Engineer: A tryptophan sits in a loop beside the helices of this site. The target is an ECF-subfamily RNA polymerase sigma-70 factor from Nocardioidaceae, and the binder is a nanobody, numbered sequentially.

Target: MSTANLSDPDLRRLLVRAATGDVEAFLDFYDATCAVTWRLELCRHGHADRAKDAVTRRYVGAWLHAAAQARSGLSARAWLLSLSPDLMPPLAWDDVARVGA

Starting binder: QVQLQESGGGLVQPGGSLRLSCAASGFTLRGSALSWVRQAPGEGREWVSSIIFPFDSTYYADSVKGRFTIARDNVKNTLYLLMDSLKSDDTAVYYCAKHKNLFLLDDEYDYWGQGTQVTVSS

Structure prediction before any mutation:
């Protein structure tokens, strides 16, 4: 079985660890899920820069709300796809960029 | 143990260029939000530039936009600041800093380098 296809229990454990601030667990979660997420956002936006922004916002939401997956009733992958990049709160880099602009 | 060590500073004429390096150990640069922050004599610290996961998106203070470029090399675990068109106002000690959070969610830093002096004078 490919290590790139982590099981749902493994993905959920990574999110539990990420919720405690474990960045390496979150990076493992990103690596296991990013291919599908990228393809979705690229198909949705049709433009690489917009897709990159949407992927980034989705994973900011996943980082901020990682503890919520356990309560969602969804698999980790379904939960990730249920997050809306457009409904995420303003990101710190947006605030820094606006201030620095 | 987390450590950041800057290098590459020096004396340069106005209009000149420098490349600063920040060697990181004890953590993976990829999984971090990283910044350059500078401090001129007698002044507070001023944010210069940041780079974040996953696409190495970059952010710059207005004072350096178009002249400075932040980059990182995840193989060498090194952060760079490429400085072009340097002005006397750029004279400062430049620090490499790691943010506490993965994304620029706040302006709290948990680790700082010792700094490298950049002096721009005619």
């Amino acid at each position: 079985m490919s290590t790139a296809n982590l099981s749902d229990p493994d993905l959920r454990r990574l999110l539990v660890r990420a919720a405690t601030g474990d960045v390496e667990a979150f990076l493992d979660f990103y690596d296991a899920t990013c291919a599908v997420t990228w393809r979705l956002e690229l198909c949705r936006h049709g433009h690489a820069d917009r897709a990159k922004d949407a992927v980034t916002r989705r994973y900011v939401g996943a980082w901020l709300h990682a503890a919520a997956q356990a309560r969602s009733g969804l698999s980790a992958r379904a939960w990730l796809l249920s997050l809306s990049p457009d409904l995420m709160p303003p990101l710190a880099w947006d605030d820094v960029a606006r201030v620095g602009a | 143990q987390v450590q950041l060590q800057e290098s590459g500073g020096g004396l340069v004429q106005p209009g000149g260029s420098l490349r600063l390096s920040c060697a990181a150990s004890g953590f993976t640069l990829r999984g971090s939000a990283l910044s350059w922050v500078r401090q001129a004599p007698g002044e507070g610290r001023e944010w210069v530039s940041s780079i974040i996961f996953p696409f190495d998106s970059t952010y710059y203070a207005d004072s350096v936009k178009g002249r400075f470029t932040i980059a990182r090399d995840n193989v060498k675990n090194t952060l760079y600041l490429l400085m072009d068109s340097l002005k006397s106002d750029d004279t400062a000690v430049y620090y490499c800093a790691k943010h506490k959070n993965l994304f620029l969610l706040d302006d709290e830093y948990d680790y700082w380098g010792q700094g490298t002096q950049v002096t721009v004078s005619s």

Analyst: None of these binders has been made or tested; structures and binding effects alike are predictions.

Engineer: With the starting binder as the baseline, what does F53P in CDR2 do?

Analyst: It is predicted to diminish binding. The phenylalanine lies against target L27 and Y30, whereas proline holds no lasting contact. The pose shifts and neighbors reach those residues, apparently without compensating.

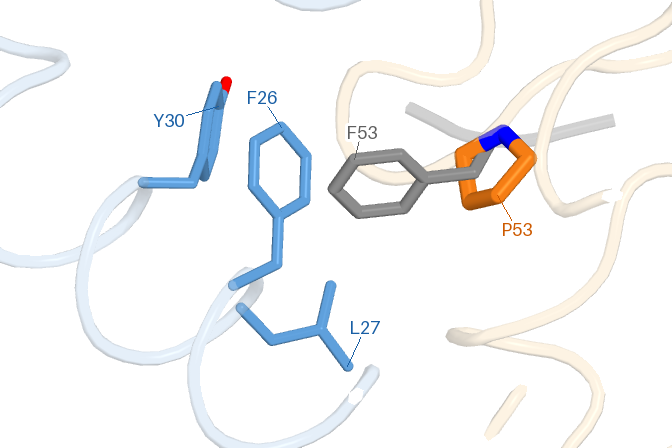
F53P near target F26, L27 and Y30, with the old side chain gray, the new one orange and target residues blue. Only one of the repeated predictions is pictured each time, with dashes for its possible hydrogen bonds; a bond that most other predictions lack is treated as absent in the text.

Engineer: And R30K, in CDR1?

Analyst: Predicted affinity falls. Arginine forms a salt bridge with target D31 that lysine does not keep. Charge alone seems insufficient; arginine's reach and broad tip probably matter.

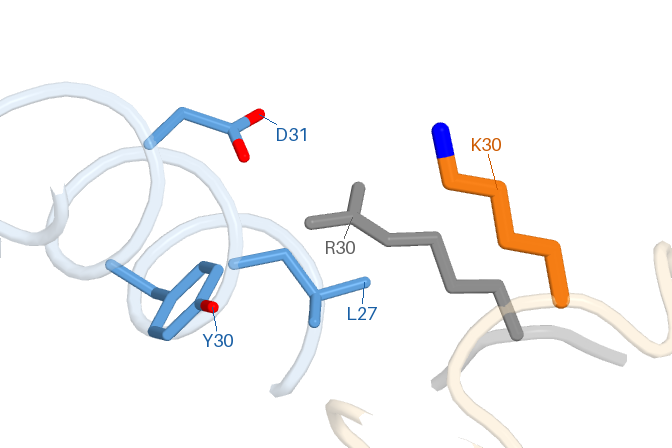
R30K near target L27, Y30 and D31.

Engineer: What about R30H with F103M in CDR3?

Analyst: That is a large predicted loss. The baseline has the salt bridge and F103 against target F26, Y59, V60 and W63. The variant cannot be placed reliably, and this round cannot divide the blame.

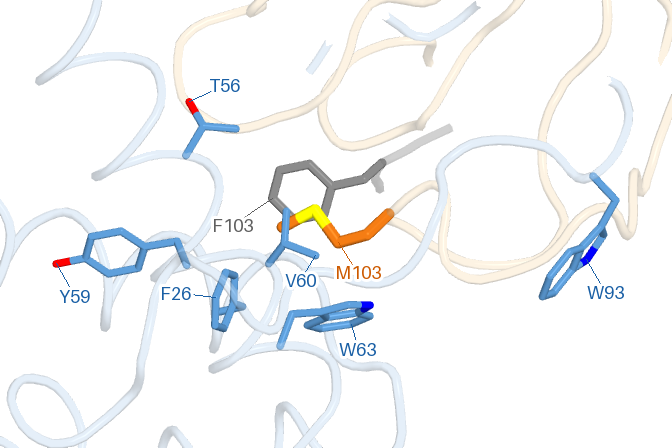
F103M among target F26, Y59, V60 and W63.

Engineer: And R30I alone?

Analyst: It is predicted to bind far more weakly. Isoleucine has no charge to pair with target D31, a plausible cause, though the pose is too uncertain to read new contacts.

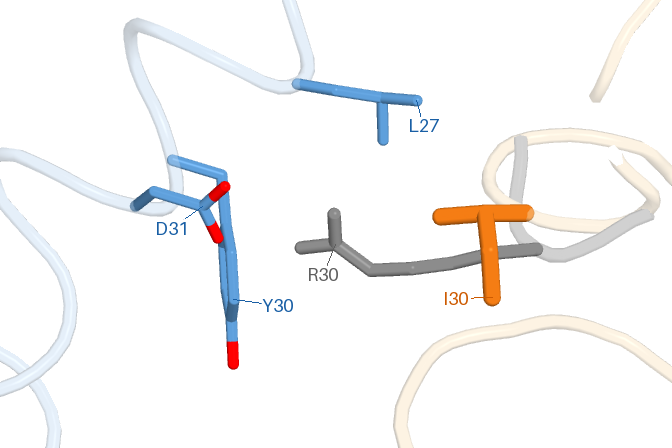
R30I, overlaid on the baseline pose, near target L27, Y30 and D31.

Engineer: How do P54I in CDR2 and D107G in CDR3 fare?

Analyst: Predicted affinity rises, and the pair enters the baseline. Proline meets target Y30 and T56; isoleucine covers L27 and Y30, which binder F53 releases as the pose shifts. Position 107 goes from no stable contact to grazing the target loop, and framework V37 and R45 reach target V99. Either substitution could be responsible.

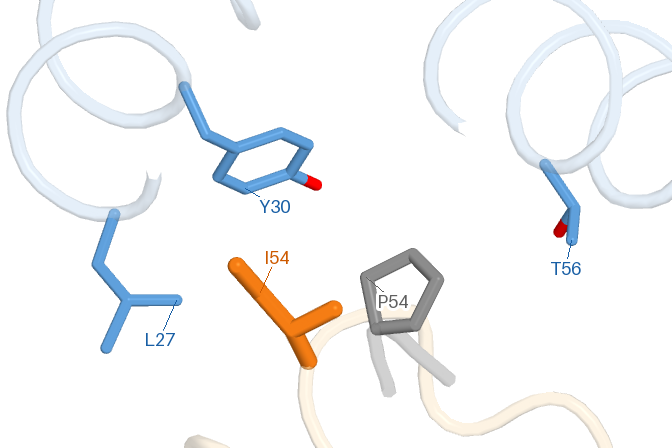
P54I beside target L27, Y30 and T56.

Engineer: What about D106G and G107N in CDR3?

Analyst: Predicted binding is about level, so the baseline stays. Both positions only skim the target loop before and after, although the pose moves and the framework loses target V99.

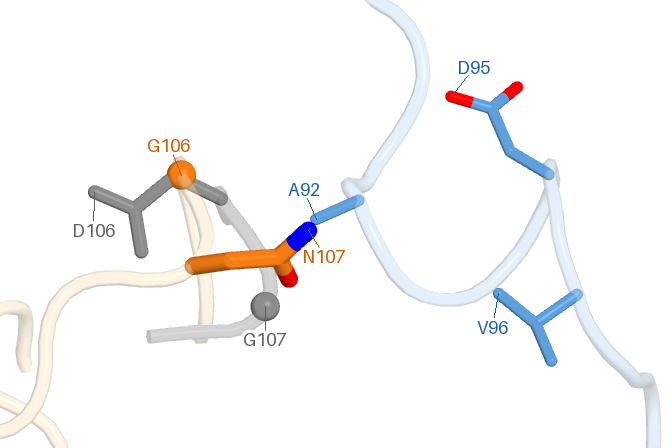
D106G and G107N near target A92, D95 and V96.

Engineer: And S57D in CDR2 with Y109S in CDR3?

Analyst: Together they are predicted to diminish binding. Aspartate keeps serine's hydrogen bond to target T56 and adds a salt bridge to K52. Position 109 remains marginal, while binder R45 loses target V99. The contacts leave the loss largely unexplained.

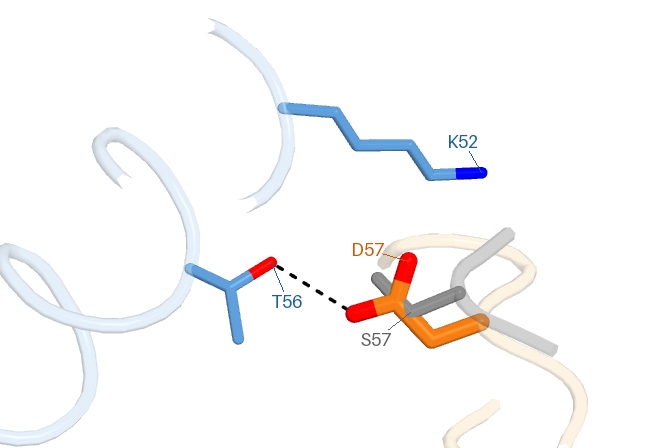
S57D beside target K52 and T56.

Engineer: What comes of L102M and L104P in CDR3?

Analyst: A predicted gain, and both carry forward. L102 meets target V23, while the longer, flexible methionine also reaches F26 and W63. L104 has no persistent contact in this baseline; proline rests on target W93, the loop tryptophan, and forms a backbone hydrogen bond with A92. Better hydrophobic filling and a stiffer CDR3 may both contribute.

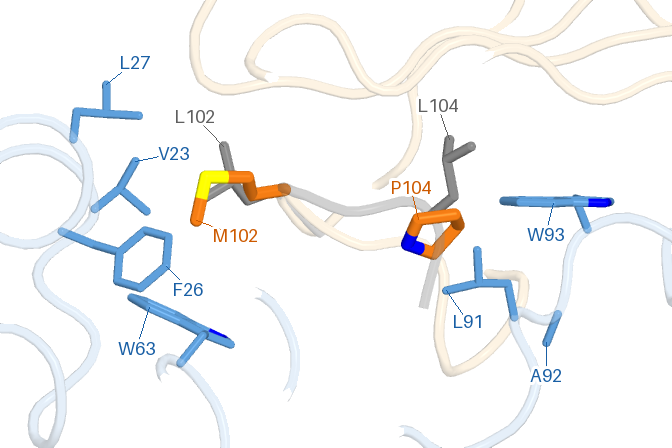
L102M and L104P with target V23, F26, W63, A92 and W93.

Engineer: How about R30S with S50G in CDR2?

Analyst: This variant is predicted to bind more weakly. Serine gives up the bridge to target D31, and glycine loses most of S50's contact with target W93. New contacts with the target loop elsewhere seem insufficient to compensate.

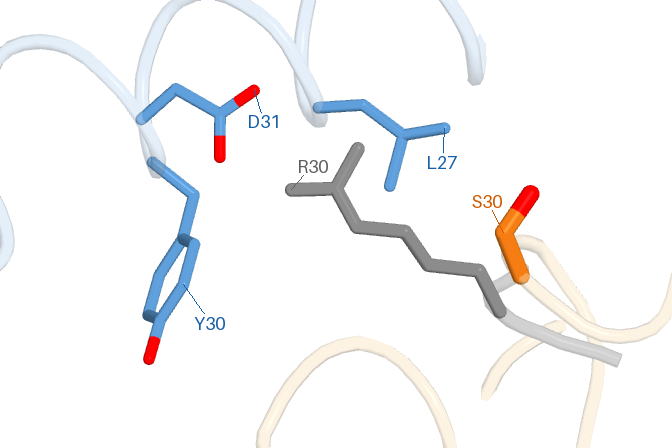
R30S near target L27, Y30 and D31.

Engineer: And F55A in CDR2 with G107N?

Analyst: Predicted affinity falls. The ring lies against target Y30, T56 and Y59, whereas alanine sits by W38 and K52. Asparagine adds contact with target A92 and a hydrogen bond to the W93 backbone, so the missing ring is the likelier cause.

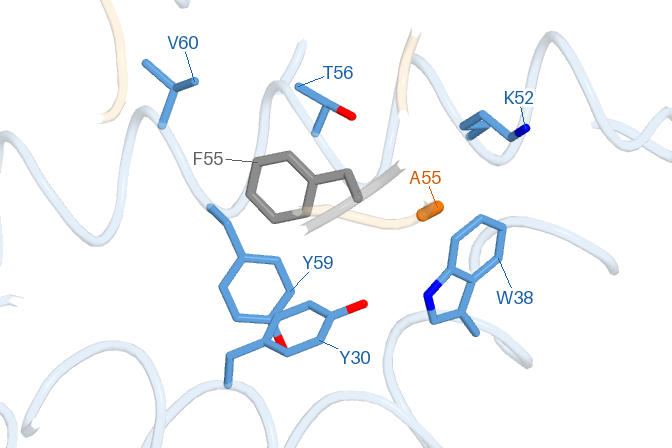
F55A among target Y30, W38, K52, T56 and Y59.

Engineer: What does L105G in CDR3 do?

Analyst: It brings a predicted loss. Leucine touches both target L64 on a helix and L91 in the loop, while glycine merely brushes A92. That probably leaves hydrophobic surface uncovered.

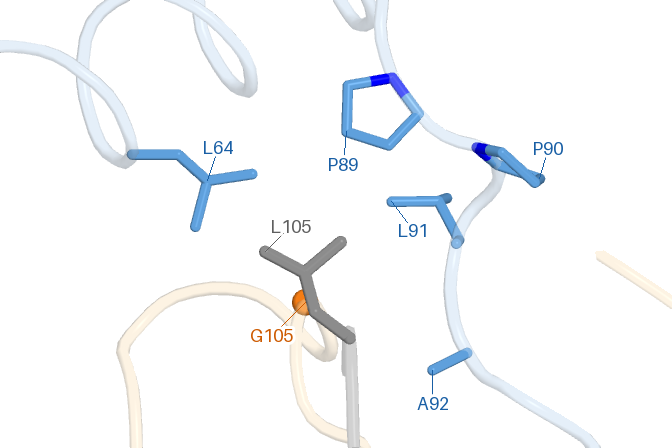
L105G near target L64, L91 and A92.

Engineer: And H99F, also in CDR3?

Analyst: It is predicted to boost binding and joins the baseline. Histidine hardly reaches target W93, but phenylalanine settles against it, and binder Y109 gains a hydrogen bond to that tryptophan's backbone. A larger, nonpolar ring plausibly suits the indole better.

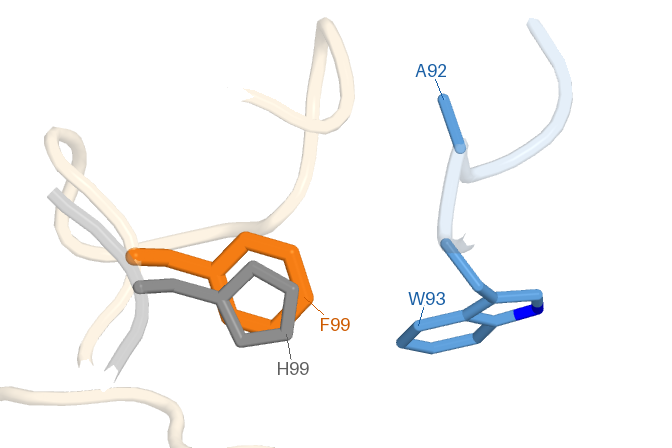
H99F beside target A92 and W93.

Engineer: What about F55A with Y59L, both in the binder's CDR2?

Analyst: Predicted affinity falls steeply. Alanine again trades target Y30, T56 and Y59 for W38 and K52. Leucine keeps the binder tyrosine's contact with target W93 but loses L91. The pose shifts, and hydrogen bonds to target K52 and A92 disappear. Trimming contacts on helices and loop together may explain the size.

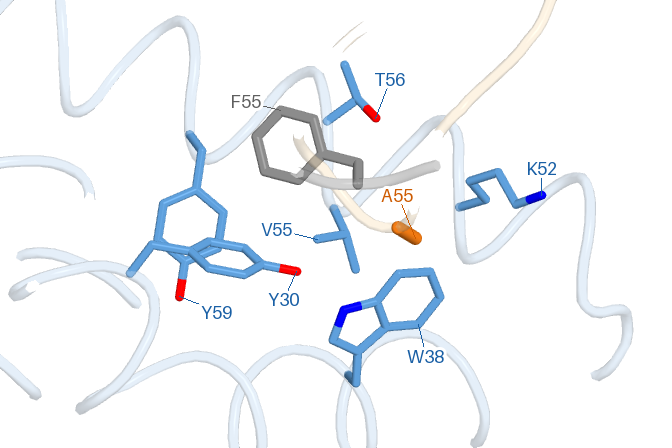
F55A with target Y30, W38, K52, T56 and Y59.

Engineer: How do F103V and E108N in CDR3 compare?

Analyst: They are predicted to diminish binding. Phenylalanine spans target F26, V60 and W63; valine reaches only V60. Asparagine removes a negative charge near target D95, but any relief appears outweighed by the lost aromatic contacts.

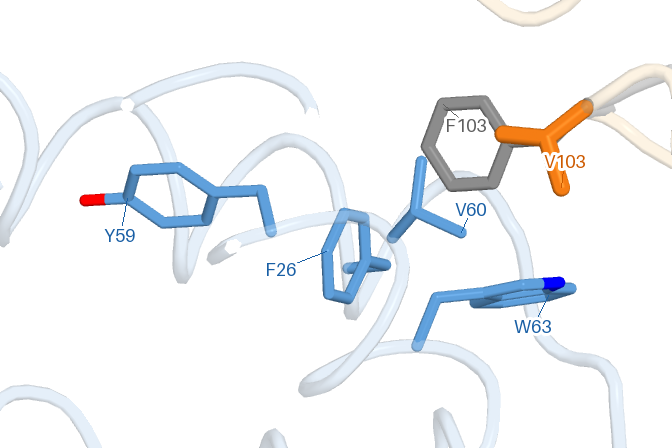
F103V among target F26, Y59, V60 and W63.

Engineer: And F55L with G107Y?

Analyst: Predicted affinity hardly moves, and the baseline stands. Leucine keeps target Y30 and T56, exchanging Y59 for W38 and V55. Tyrosine replaces glycine's backbone bond to target A92 with packing against A92 and W93. Leucine may be bulky enough, or the substitutions may offset each other.

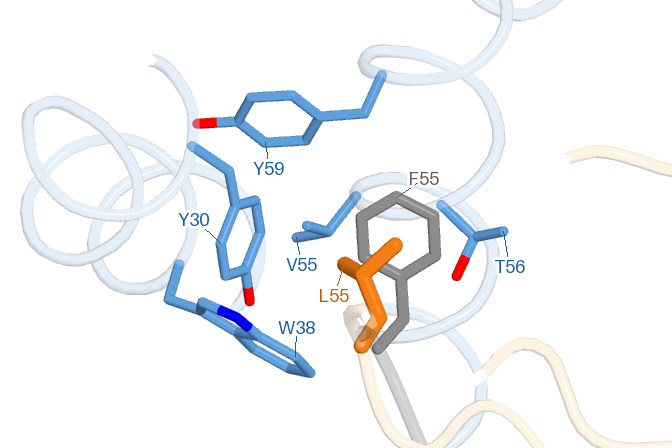
F55L among target Y30, W38, V55, T56 and Y59.

Engineer: What about G31H in CDR1 with F99Y?

Analyst: The result is a predicted loss. Glycine skirts target V23 and L27, while histidine presses against both and E24. Either ring at 99 meets target W93. The contacts offer no clear cause, though burying polar groups could be costly.

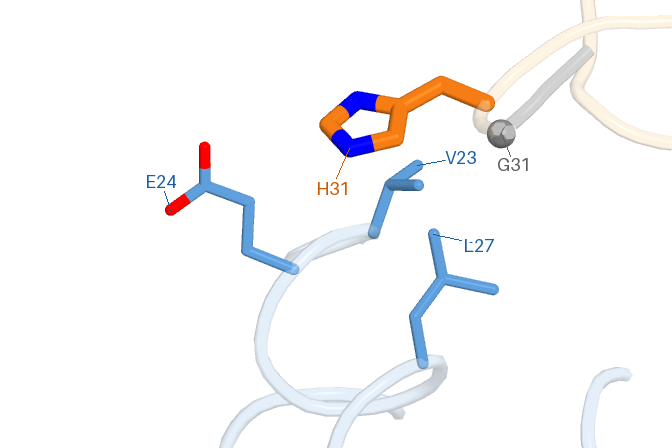
G31H beside target V23, E24 and L27.

Engineer: And P104G with G107N?

Analyst: Predicted binding is essentially unchanged, so neither is kept. Glycine loses proline's contacts with target L91 and A92, and hydrogen-bonds to W93 instead of resting on it. Asparagine retains position 107's bond to target A92 and adds packing against W93, perhaps compensating.

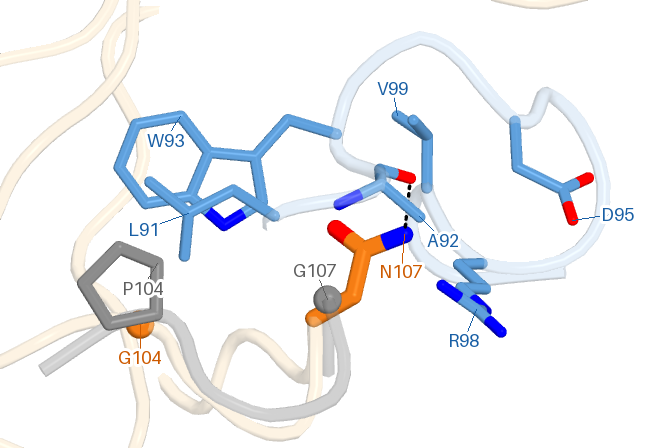
P104G and G107N near target L91, A92 and W93.

Engineer: What does I54F do?

Analyst: It is predicted to bind much more weakly. Both side chains meet target L27 and Y30, and only framework W47's contact with target D94 disappears. That does not explain so large a drop; the bigger ring may fit poorly.

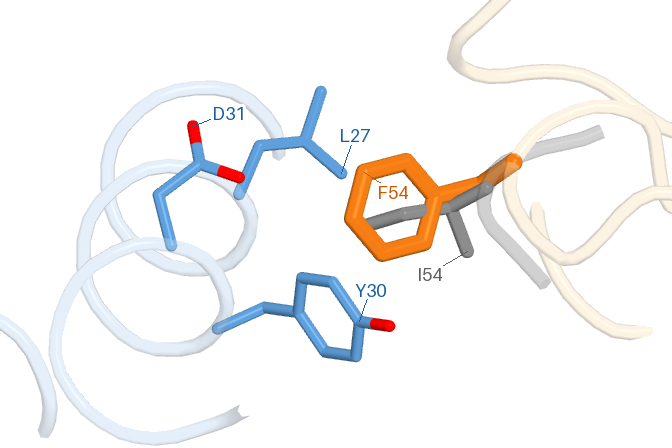
I54F near target L27, Y30 and D31.

Engineer: Which design comes out best overall?

Analyst: The one carrying P54I, H99F, L102M, L104P and D107G. It is predicted to bind far more tightly than the start, with a confidently modelled interface.

Its sequence: QVQLQESGGGLVQPGGSLRLSCAASGFTLRGSALSWVRQAPGEGREWVSSIIFIFDSTYYADSVKGRFTIARDNVKNTLYLLMDSLKSDDTAVYYCAKFKNMFPLDGEYDYWGQGTQVTVSS

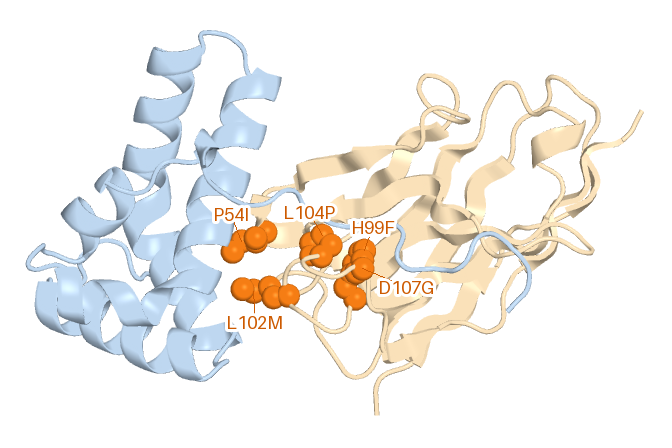
The whole final complex, with the target pale blue, the binder pale orange and side chains that differ from the start as orange spheres.

Engineer: So what does this target want from a binder?

Analyst: On the helices, the predictions favor arginine at binder position 30, paired with target D31, beside well-fitted hydrophobic side chains. These are isoleucine at 54 against target L27 and Y30, phenylalanine or perhaps leucine at 55, methionine at 102 and phenylalanine at 103 against target F26 and W63, and leucine at 105 against target L64.

On the loop, they favor surrounding target W93, most clearly with phenylalanine at 99, alongside binder S50, Y59 and P104, with backbone hydrogen bonds to target A92. Positions 104 and 107 appear more tolerant, and several of these preferences rest only on paired substitutions.

The predictions argue against replacing binder R30, even with lysine, putting proline at 53 or phenylalanine at 54, and using small side chains at 55, 103 or 105.